Mutating a nanobody against a Listeria GyrI-like protein

The target is a GyrI-like domain-containing protein from Listeria, possibly a single domain of it.

Target sequence: MAVRDIHFEVHEQVFLVALVWQGTYEEEKNDKIRTLVEEMNKRQELKDISLQDAFYSISVHNMEDGYTYYAAVEAIQKPKNLPQGMEWLEVPAHTYLVAEHLGMTSITESYASLAEEIRKRNYEPYVTAENPIFDPLPIKIERYSRCPQPDEASGKQNYSIRIPVVKKLT

Starting nanobody, numbered sequentially along the chain: QVQLQESGGGLVQPGGSLRLSCAASGSISSLLGRGWYRQPPGKQREWVATIFRNGNTRYADSVKGRFAISRDNAKNTVYLQMNDLKPEDTAVYYCNAGQLFEASWGQGTQVTVSS

Backbone model:
């Protein structure tokens, strides 16, 4: 099992300033996500906006052959002027299945384990109404204690996974 | 909150054309993409076409080469040009706009392809 400390938490709303990429899985092969994260690391204007200790990687799988990715930092309040090319996002207060993903292990196996655990505990992943489901976990939130650096060993940090869930009614 | 309004549906003969419109209003600055879905009689809603935030487009195999999705940002409107219409294209057509945790849907417009 590539995850540990699986539990439910209620988290309050989180405010984010983010760069956004949306594209196909084929387009992703060109290092688009890595480039976006590196850009977040370079943005000096974030020093005055962000909470120092949180980076968010959010994937939304509501498309057949692709997804939307956010590279984001947490902000206390909406800035008067968003940095160029960035967007204001809100992650709502919600119940999450939370786990730690262990570095040097398969993230695919981590998500498979979490999807099974959600089902076993009589929850279901939160989805938008009327949208086709293209992934067992349509919204994946990964929280790092700091933005990943390009030169970190292996590039395989531990990080927190948060999956929004709702309790199934009998 | 995003409000969507479809228009342009109607009755058309096989081989004919229609252009659907979907005007958006409200909190549209954070939309991830706009799309068209359809619900044929007695069947589940199915995806037709998407125009992504970056302008790229995708189509269901059943409509490739016949349908074209496009966007007018000044009018906050997305279009579906439907050509060479077939009886199996008969459906209620819905437009859709995606946000981070939500999707907004229009009320739908009927397209009927019949002689």
């Amino acid at each position: 099992m590539a995850v540990r400390d699986i539990h439910f938490e209620v988290h309050e709303q989180v405010f984010l300033v983010a760069l956004v990429w949306q594209g196909t899985y084929e387009e992703e092969k060109n290092d688009k996500i890595r480039t976006l994260v590196e850009e977040m690391n370079k943005r000096q204007e974030l020093k005055d906006i962000s909470l120092q200790d949180a980076f968010y990687s959010i994937s939304v799988h509501n498309m057949e052959d692709g997804y939307t990715y956010y590279a984001a930092v947490e902000a206390i309040q909406k800035p008067k002027n968003l940095p160029q090319g960035m967007e204001w996002l809100e992650v709502p207060a919600h119940t999450y299945l939370v786990a730690e993903h262990l570095g040097m292990t398969s993230i695919t196996e981590s998500y498979a384990s979490l999807a099974e655990e959600i089902r076993k505990r009589n929850y279901e992943p939160y989805v938008t109404a009327e949208n086709p489901i293209f992934d067992p976990l349509p919204i994946k939130i990964e929280r790092y204690s700091r933005c990943p650096q390009p030169d970190e060993a292996s590039g395989k940090q531990n990080y927190s996974i948060r999956i929004p869930v709702v309790k199934k009614l009998t | 909150q995003v409000q969507l309004q479809e228009s342009g549906g109607g009755l058309v003969q096989p081989g004919g054309s229609l252009r659907l419109s979907c005007a958006a209003s409200g909190s549209i600055s954070s939309l991830l993409g706009r799309g068209w879905y359809r619900q044929p009689p007695g069947k589940q809603r199915e995806w037709v076409a998407t125009i992504f935030r970056n302008g790229n487009t995708r189509y269901a195999d059943s409509v490739k080469g016949r349908f074209a999705i496009s966007r007018d940002n000044a009018k906050n409107t997305v279009y579906l040009q439907m050509n060479d219409l077939k009886p199996e294209d008969t459906a209620v057509y819905y437009c859709n706009a995606g946000q981070l945790f939500e999707a907004s849907w229009g009320q739908g417009t009927q397209v009927t392809v019949s002689s």

Every structure and outcome here comes from a computer prediction, and none from a laboratory measurement.

Trial 1. For the F52D+N54I variant, the predicted binding affinity declines relative to the starting nanobody, which serves as the first baseline. Both mutations lie in the binder's CDR2 loop, where a small, negatively charged aspartate replaces the ring of Phe52 and a hydrophobic isoleucine replaces polar Asn54. Neither design settles into a reliable position on the target, so there are no contacts to explain the decline. The baseline stays.

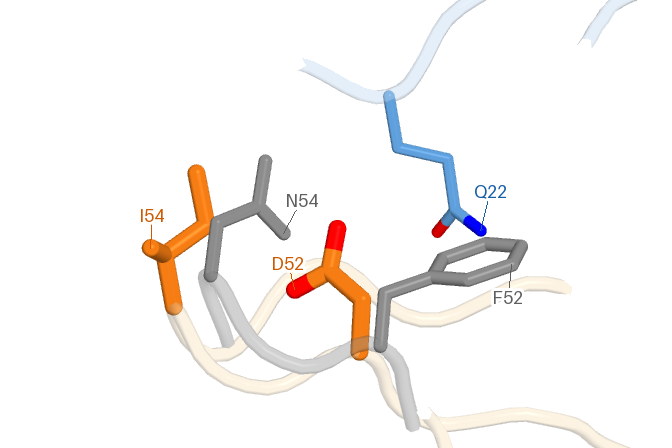
F52D+N54I near target Gln22, with the old binder overlaid on the new pose, old side chains in gray, new ones in orange and target residues in blue. Each close-up shows one of several predicted models, with close polar atoms joined by dashes; the text goes by what most predictions agree on, which may be fewer bonds.

Trial 2. The F52V+N54V variant is expected to bind the target less tightly than the baseline. The same two CDR2 positions now hold valine, which is short, branched and unable to hydrogen bond through its side chain. The placement on the target is again uncertain. Both trials so far give up an aromatic ring and an amide together, so we cannot tell which loss matters, and we keep Phe52 and Asn54.

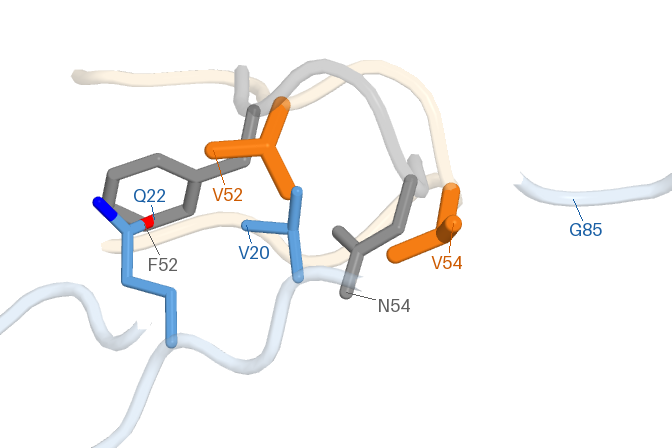
F52V+N54V near target Val20, Gln22 and Gly85, with the old binder overlaid on the new pose.

Trial 3. The F52Y variant brings a large gain in predicted affinity. This mutation keeps the CDR2 ring and adds only a hydroxyl group, yet the nanobody now adopts a well-defined pose. Its Tyr52 hydrogen bonds to the backbone of target Asn62 and rests against Asn62 and Met63. A plausible reading is that this target loop suits a ring with a polar tip, which can cover nonpolar surface while also pairing with an exposed backbone group. The gain belongs to this single mutation, and the variant becomes the baseline.

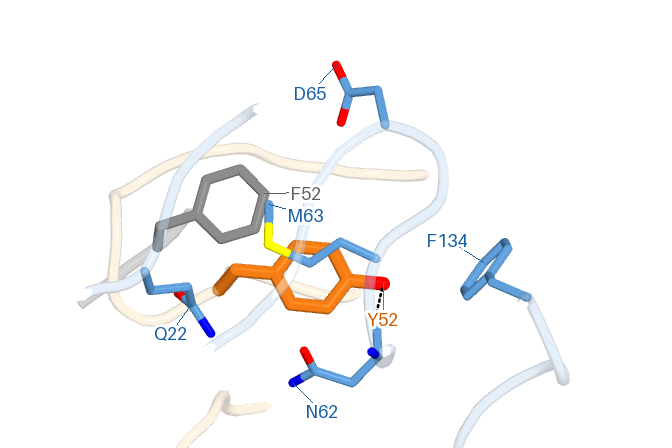
F52Y with target Gln22, Asn62, Met63, Asp65 and Phe134.

Trial 4. Carrying Q99N, the binder is predicted to bind about as well as the baseline. In CDR3, the binder's Gln99 only grazes target Thr128. Asparagine offers the same amide on a shorter side chain and makes no lasting contact with the target. There seems to be little at this position to lose, and Gln99 is retained.

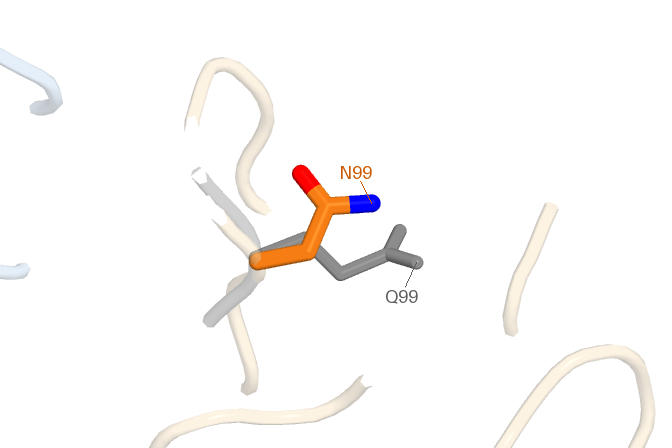
Q99N, with no target residue near enough to be shown.

Trial 5. In the L32I+R58K variant, the modelled bond with the target is stronger than in the baseline. In CDR1, Ile32 preserves the hydrogen bond that the Leu32 backbone makes to target Gln22. It also still lies against target Thr68, but no longer against Tyr70. In CDR2, Arg58 forms a salt bridge with target Glu64 and leans on Phe134, whereas Lys58 pairs with Asp65 instead. Either positive side chain can therefore find a partner on this acidic loop. Meanwhile, the binder's Leu100 trades its contact with target Leu89 for one with Tyr70. These exchanges do not clearly account for the gain, and neither mutation can be credited alone. Both enter the baseline.

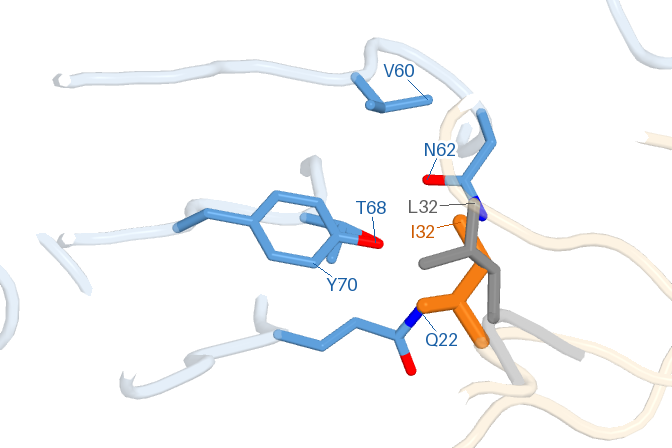
L32I with target Gln22, Val60, Asn62, Thr68 and Tyr70.

Trial 6. For the R53T+N54I variant, the computed binding affinity falls sharply. In the baseline, these CDR2 neighbors both hydrogen bond through their backbones to target Gln22. Arg53 also lays its long side chain against target Val20 and forms a salt bridge with Glu87. With threonine and isoleucine in their places, the nanobody no longer has a dependable pose. Threonine has neither the reach nor the charge of arginine, which may explain the drop, although the loss of Asn54 could contribute too. The baseline is unchanged.

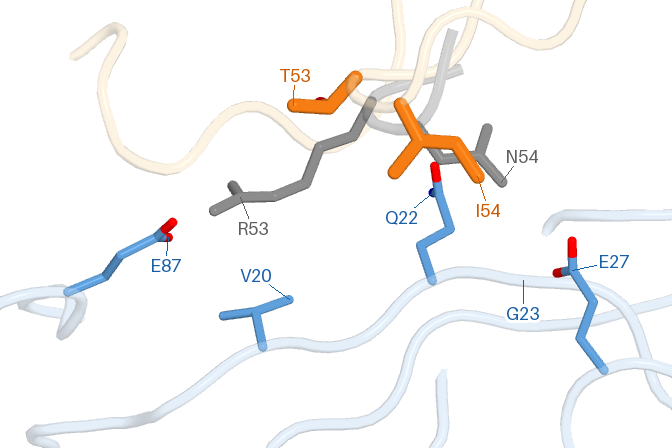
R53T+N54I overlaid on the baseline pose, with target Val20, Gln22, Gly23, Glu27 and Glu87.

Trial 7. The L31I+A103G variant is expected to bind the target more tightly than the baseline. In CDR1, Leu31 has no persistent target contact, and Ile31 just brushes target Glu87. In CDR3, Ala103 lightly touches target Thr128, while Gly103 makes a hydrogen bond from its backbone to Glu130. Glycine may give the loop the freedom to turn its backbone toward that partner.

Other contacts change as well. The binder's Ser30 gains a hydrogen bond to target Glu87 and a backbone-to-backbone bond with Trp88, and its Ile32 meets target Asn62. In exchange, binder Tyr37 loses a hydrogen bond to the backbone of target Asn131, and binder Leu100 parts from target Ile58 and Tyr70. The new hydrogen bonds may outweigh these losses, but the effects of the two mutations cannot be separated. We carry both forward.

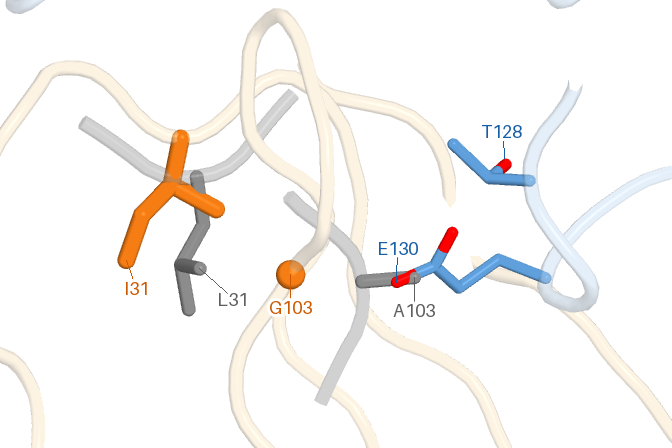
L31I+A103G with target Thr128 and Glu130.

Trial 8. The S27A+E102M variant shows a loss in predicted affinity. In CDR1, Ala27 lacks the hydroxyl with which Ser27 hydrogen bonds to target Lys78. In CDR3, Glu102 sits near the like-charged target Glu130, but its backbone hydrogen bonds to target Tyr126. Met102 removes the repulsion, loses that bond and makes only glancing contact with Thr128 and Glu130.

Elsewhere on the binder, Phe101 picks up a backbone hydrogen bond to target Tyr126 and a contact with Val91, and Asn54 gains a hydrogen bond to the backbone of target Gln22. However, binder Ser30 loses its bond with target Trp88, Ile32 leaves target Asn62, and Arg53 stops resting on target Gln22. Relieving a charge conflict appears insufficient when other interactions go with it, so we keep the baseline.

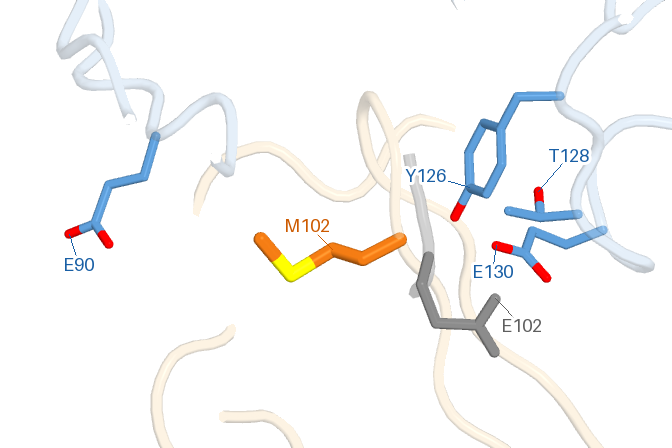
E102M with target Glu90, Tyr126, Thr128 and Glu130.

Trial 9. Carrying R34T+G98R, the binder is predicted to bind better than the baseline. Position 34 in CDR1 makes no stable target contact as either arginine or threonine. Gly98 in CDR3 makes none either, but Arg98 stretches along target Thr128 and Glu130 and forms a salt bridge with Glu130. Binder Leu100 also regains target Tyr70, while binder Ser30 loses its hydrogen bonds to target Glu87 and Trp88, and binder Tyr37 no longer lies against Glu130. The new charge pair is the most visible explanation, though removing Arg34 could help indirectly. Both mutations join the baseline.

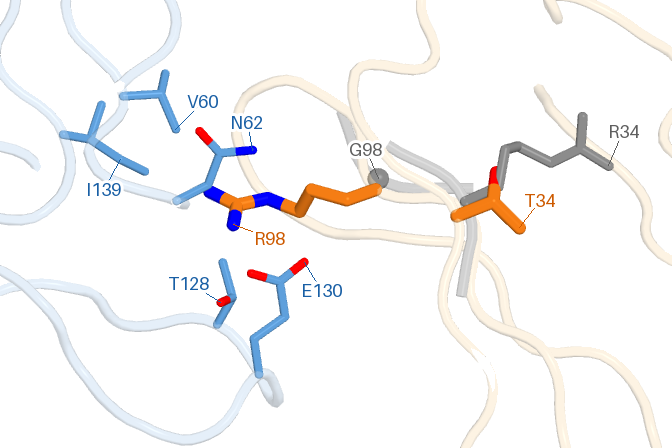
R34T+G98R with target Val60, Asn62, Thr128, Glu130 and Ile139.

Trial 10. In the S30R+Y52T variant, the modelled bond with the target is far weaker than in the baseline. In CDR1, a faint contact between Ser30 and target Glu87 gives way to a similarly faint one between Arg30 and target Glu90. In CDR2, Tyr52 by now simply rests on target Met63, whereas the much smaller Thr52 only grazes target Gln22.

The nanobody also shifts on the target. Its Ile32 loses both the hydrogen bond to target Gln22 and the contact with Thr68, and its Arg53 leaves target Val20. New contacts form between binder Ile32, Trp47 and Phe101 and target Leu89, Met63 and Ile141, respectively, but they evidently do not compensate. The tyrosine may help hold the pose, although Arg30 could also disturb it. Neither mutation is kept.

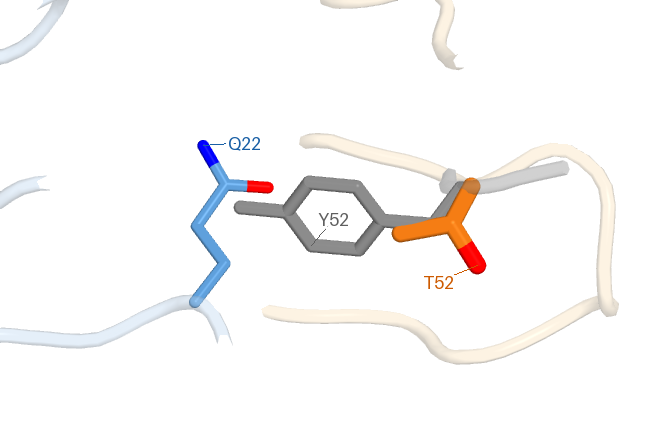
Y52T near target Gln22, with the old binder overlaid on the new pose.

Trial 11. For the Y52M+R98K variant, the predicted binding affinity drops steeply. Met52 in CDR2 maintains the contact that Tyr52 has with target Met63 and adds one with Gln22. Lys98 in CDR3 hydrogen bonds to target Asn131, but lacks the salt bridge to Glu130 and the packing along Thr128 and Glu130 that Arg98 provides. Binder Ser29 gains a hydrogen bond to target Glu87, and the backbone of binder Glu102 gains one to target Tyr126. Although both mutations preserve some of the original chemistry, a flexible methionine may be a poor substitute for a rigid ring, and lysine for arginine's broad, flat charged group. The baseline stands.

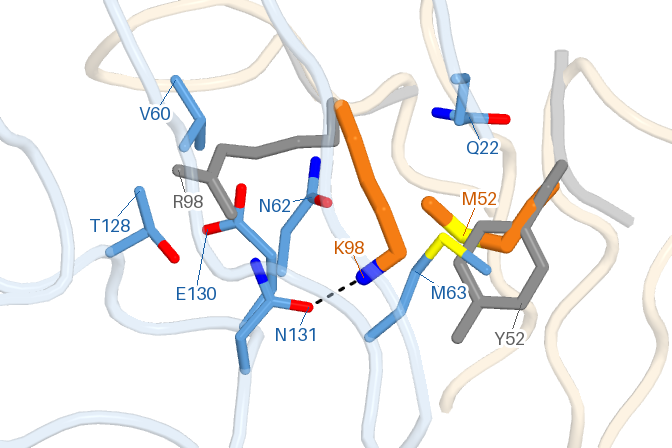
Y52M+R98K with target Gln22, Val60, Asn62, Met63, Thr128, Glu130 and Asn131.

Trial 12. The R53E+R98I variant is expected to bind the target far less tightly than the baseline. It removes the salt bridges from Arg53 in CDR2 to target Glu87 and from Arg98 in CDR3 to target Glu130, and no reliable pose remains. In the baseline arrangement, Glu53 would bring a negative charge toward Glu87, and Ile98 would have no charge to offer Glu130. The result suggests that these acidic sites need positive partners, without showing which matters more. We keep both arginines.

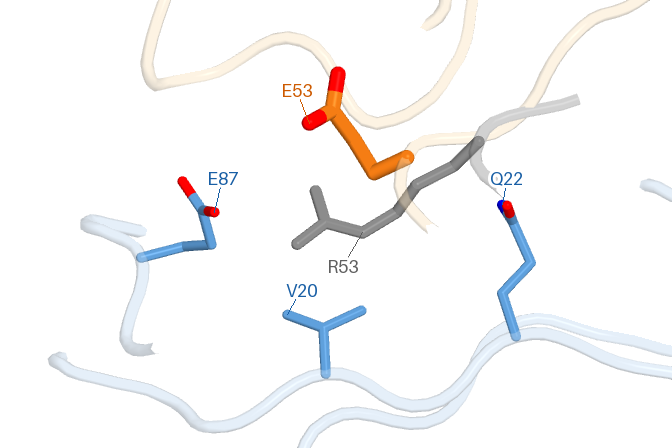
R53E with target Val20, Gln22 and Glu87.

Trial 13. The R98K+F101D variant gives a large loss in predicted affinity. As in trial 11, Lys98 bonds to target Asn131 instead of pairing with Glu130. Further along CDR3, the ring of Phe101 nestles among target Pro92, His94, Tyr96, Tyr126, Ile139 and Pro164, while Asp101 reaches only Pro92 and Tyr126. Binder Leu100 loses target Tyr70, although binder Tyr37 gains packing against target Glu130 and a hydrogen bond to its backbone. A small charged residue probably suits this largely nonpolar pocket poorly, but Lys98 may share responsibility. The baseline is retained.

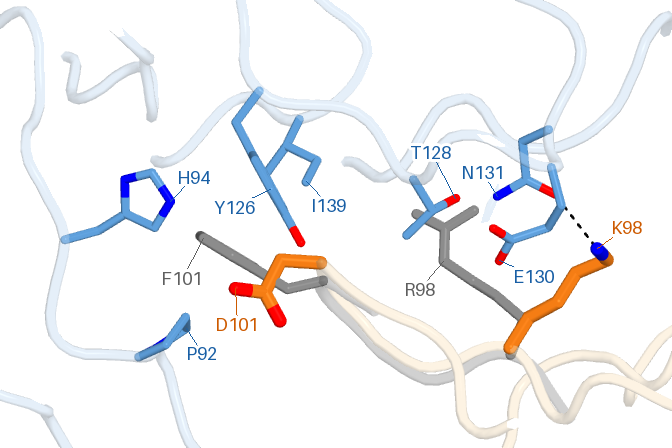
R98K+F101D with target Pro92, His94, Tyr126, Thr128, Glu130, Asn131 and Ile139.

Trial 14. Carrying S29I, the binder is predicted to bind much like the baseline. Ser29 in CDR1 only skims target Glu87, and the larger Ile29 makes fuller contact with it. A hydrocarbon side chain cannot pair with glutamate's charge, which may be why the extra contact brings no clear benefit. Ser29 stays.

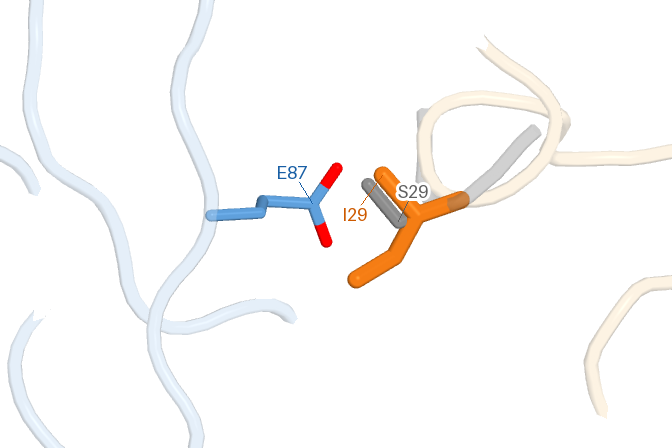
S29I with target Glu87.

Trial 15. In the Y52R+N54S variant, the modelled bond with the target is much weaker than in the baseline. The baseline's Tyr52 lies against target Met63, while its Asn54 rests on target Gln22 and hydrogen bonds with it through both side chain and backbone. After these CDR2 mutations, the nanobody's position becomes uncertain. Arginine may be unable to stand in for the ring, even with acidic target residues nearby, and serine may be too short to reproduce the asparagine's interactions. Both are discarded.

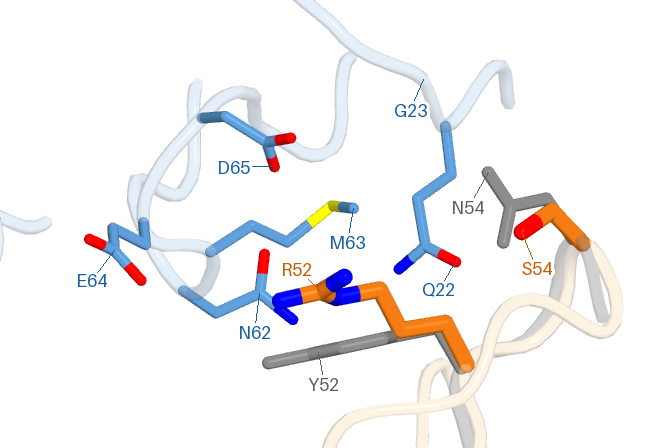
Y52R+N54S overlaid on the baseline pose, with target Gln22, Gly23, Asn62, Met63, Glu64 and Asp65.

The best design overall comes from trial 9 and carries L31I+L32I+R34T+F52Y+R58K+G98R+A103G. It has a confidently modelled interface and is predicted to bind far better than the starting nanobody.

Final nanobody: QVQLQESGGGLVQPGGSLRLSCAASGSISSIIGTGWYRQPPGKQREWVATIYRNGNTKYADSVKGRFAISRDNAKNTVYLQMNDLKPEDTAVYYCNARQLFEGSWGQGTQVTVSS

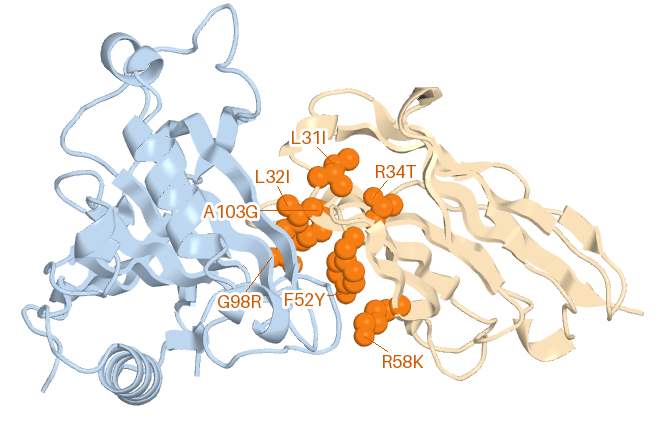
The whole final complex, with the target in pale blue, the binder in pale orange and side chains that differ from the start as orange spheres.

Against this target, the predictions favor a tyrosine at binder position 52, beside target Met63, the only gain traced to a single mutation. They also favor arginines at 53 and 98, whose long side chains lie along the target and pair with its Glu87 and Glu130. Target Gln22 is a hub for hydrogen bonds from the backbones of binder Ile32, Arg53 and Asn54, and from the Asn54 amide. Hydrophobic side chains complete the interface, with binder Ile32 against target Thr68, Leu100 against target Tyr70, Leu89 and Val91, and Phe101 in the pocket of prolines and aromatic residues around target Tyr126.

The predictions argue against giving up the ring at 52, replacing Arg53 or Asn54, substituting even lysine for Arg98, or putting a small charged residue at 101. These cautions all come from paired mutations, so the individual costs remain uncertain. At the margins of the interface, isoleucine at binder position 29 and asparagine at 99 are tolerated but offer no clear predicted gain.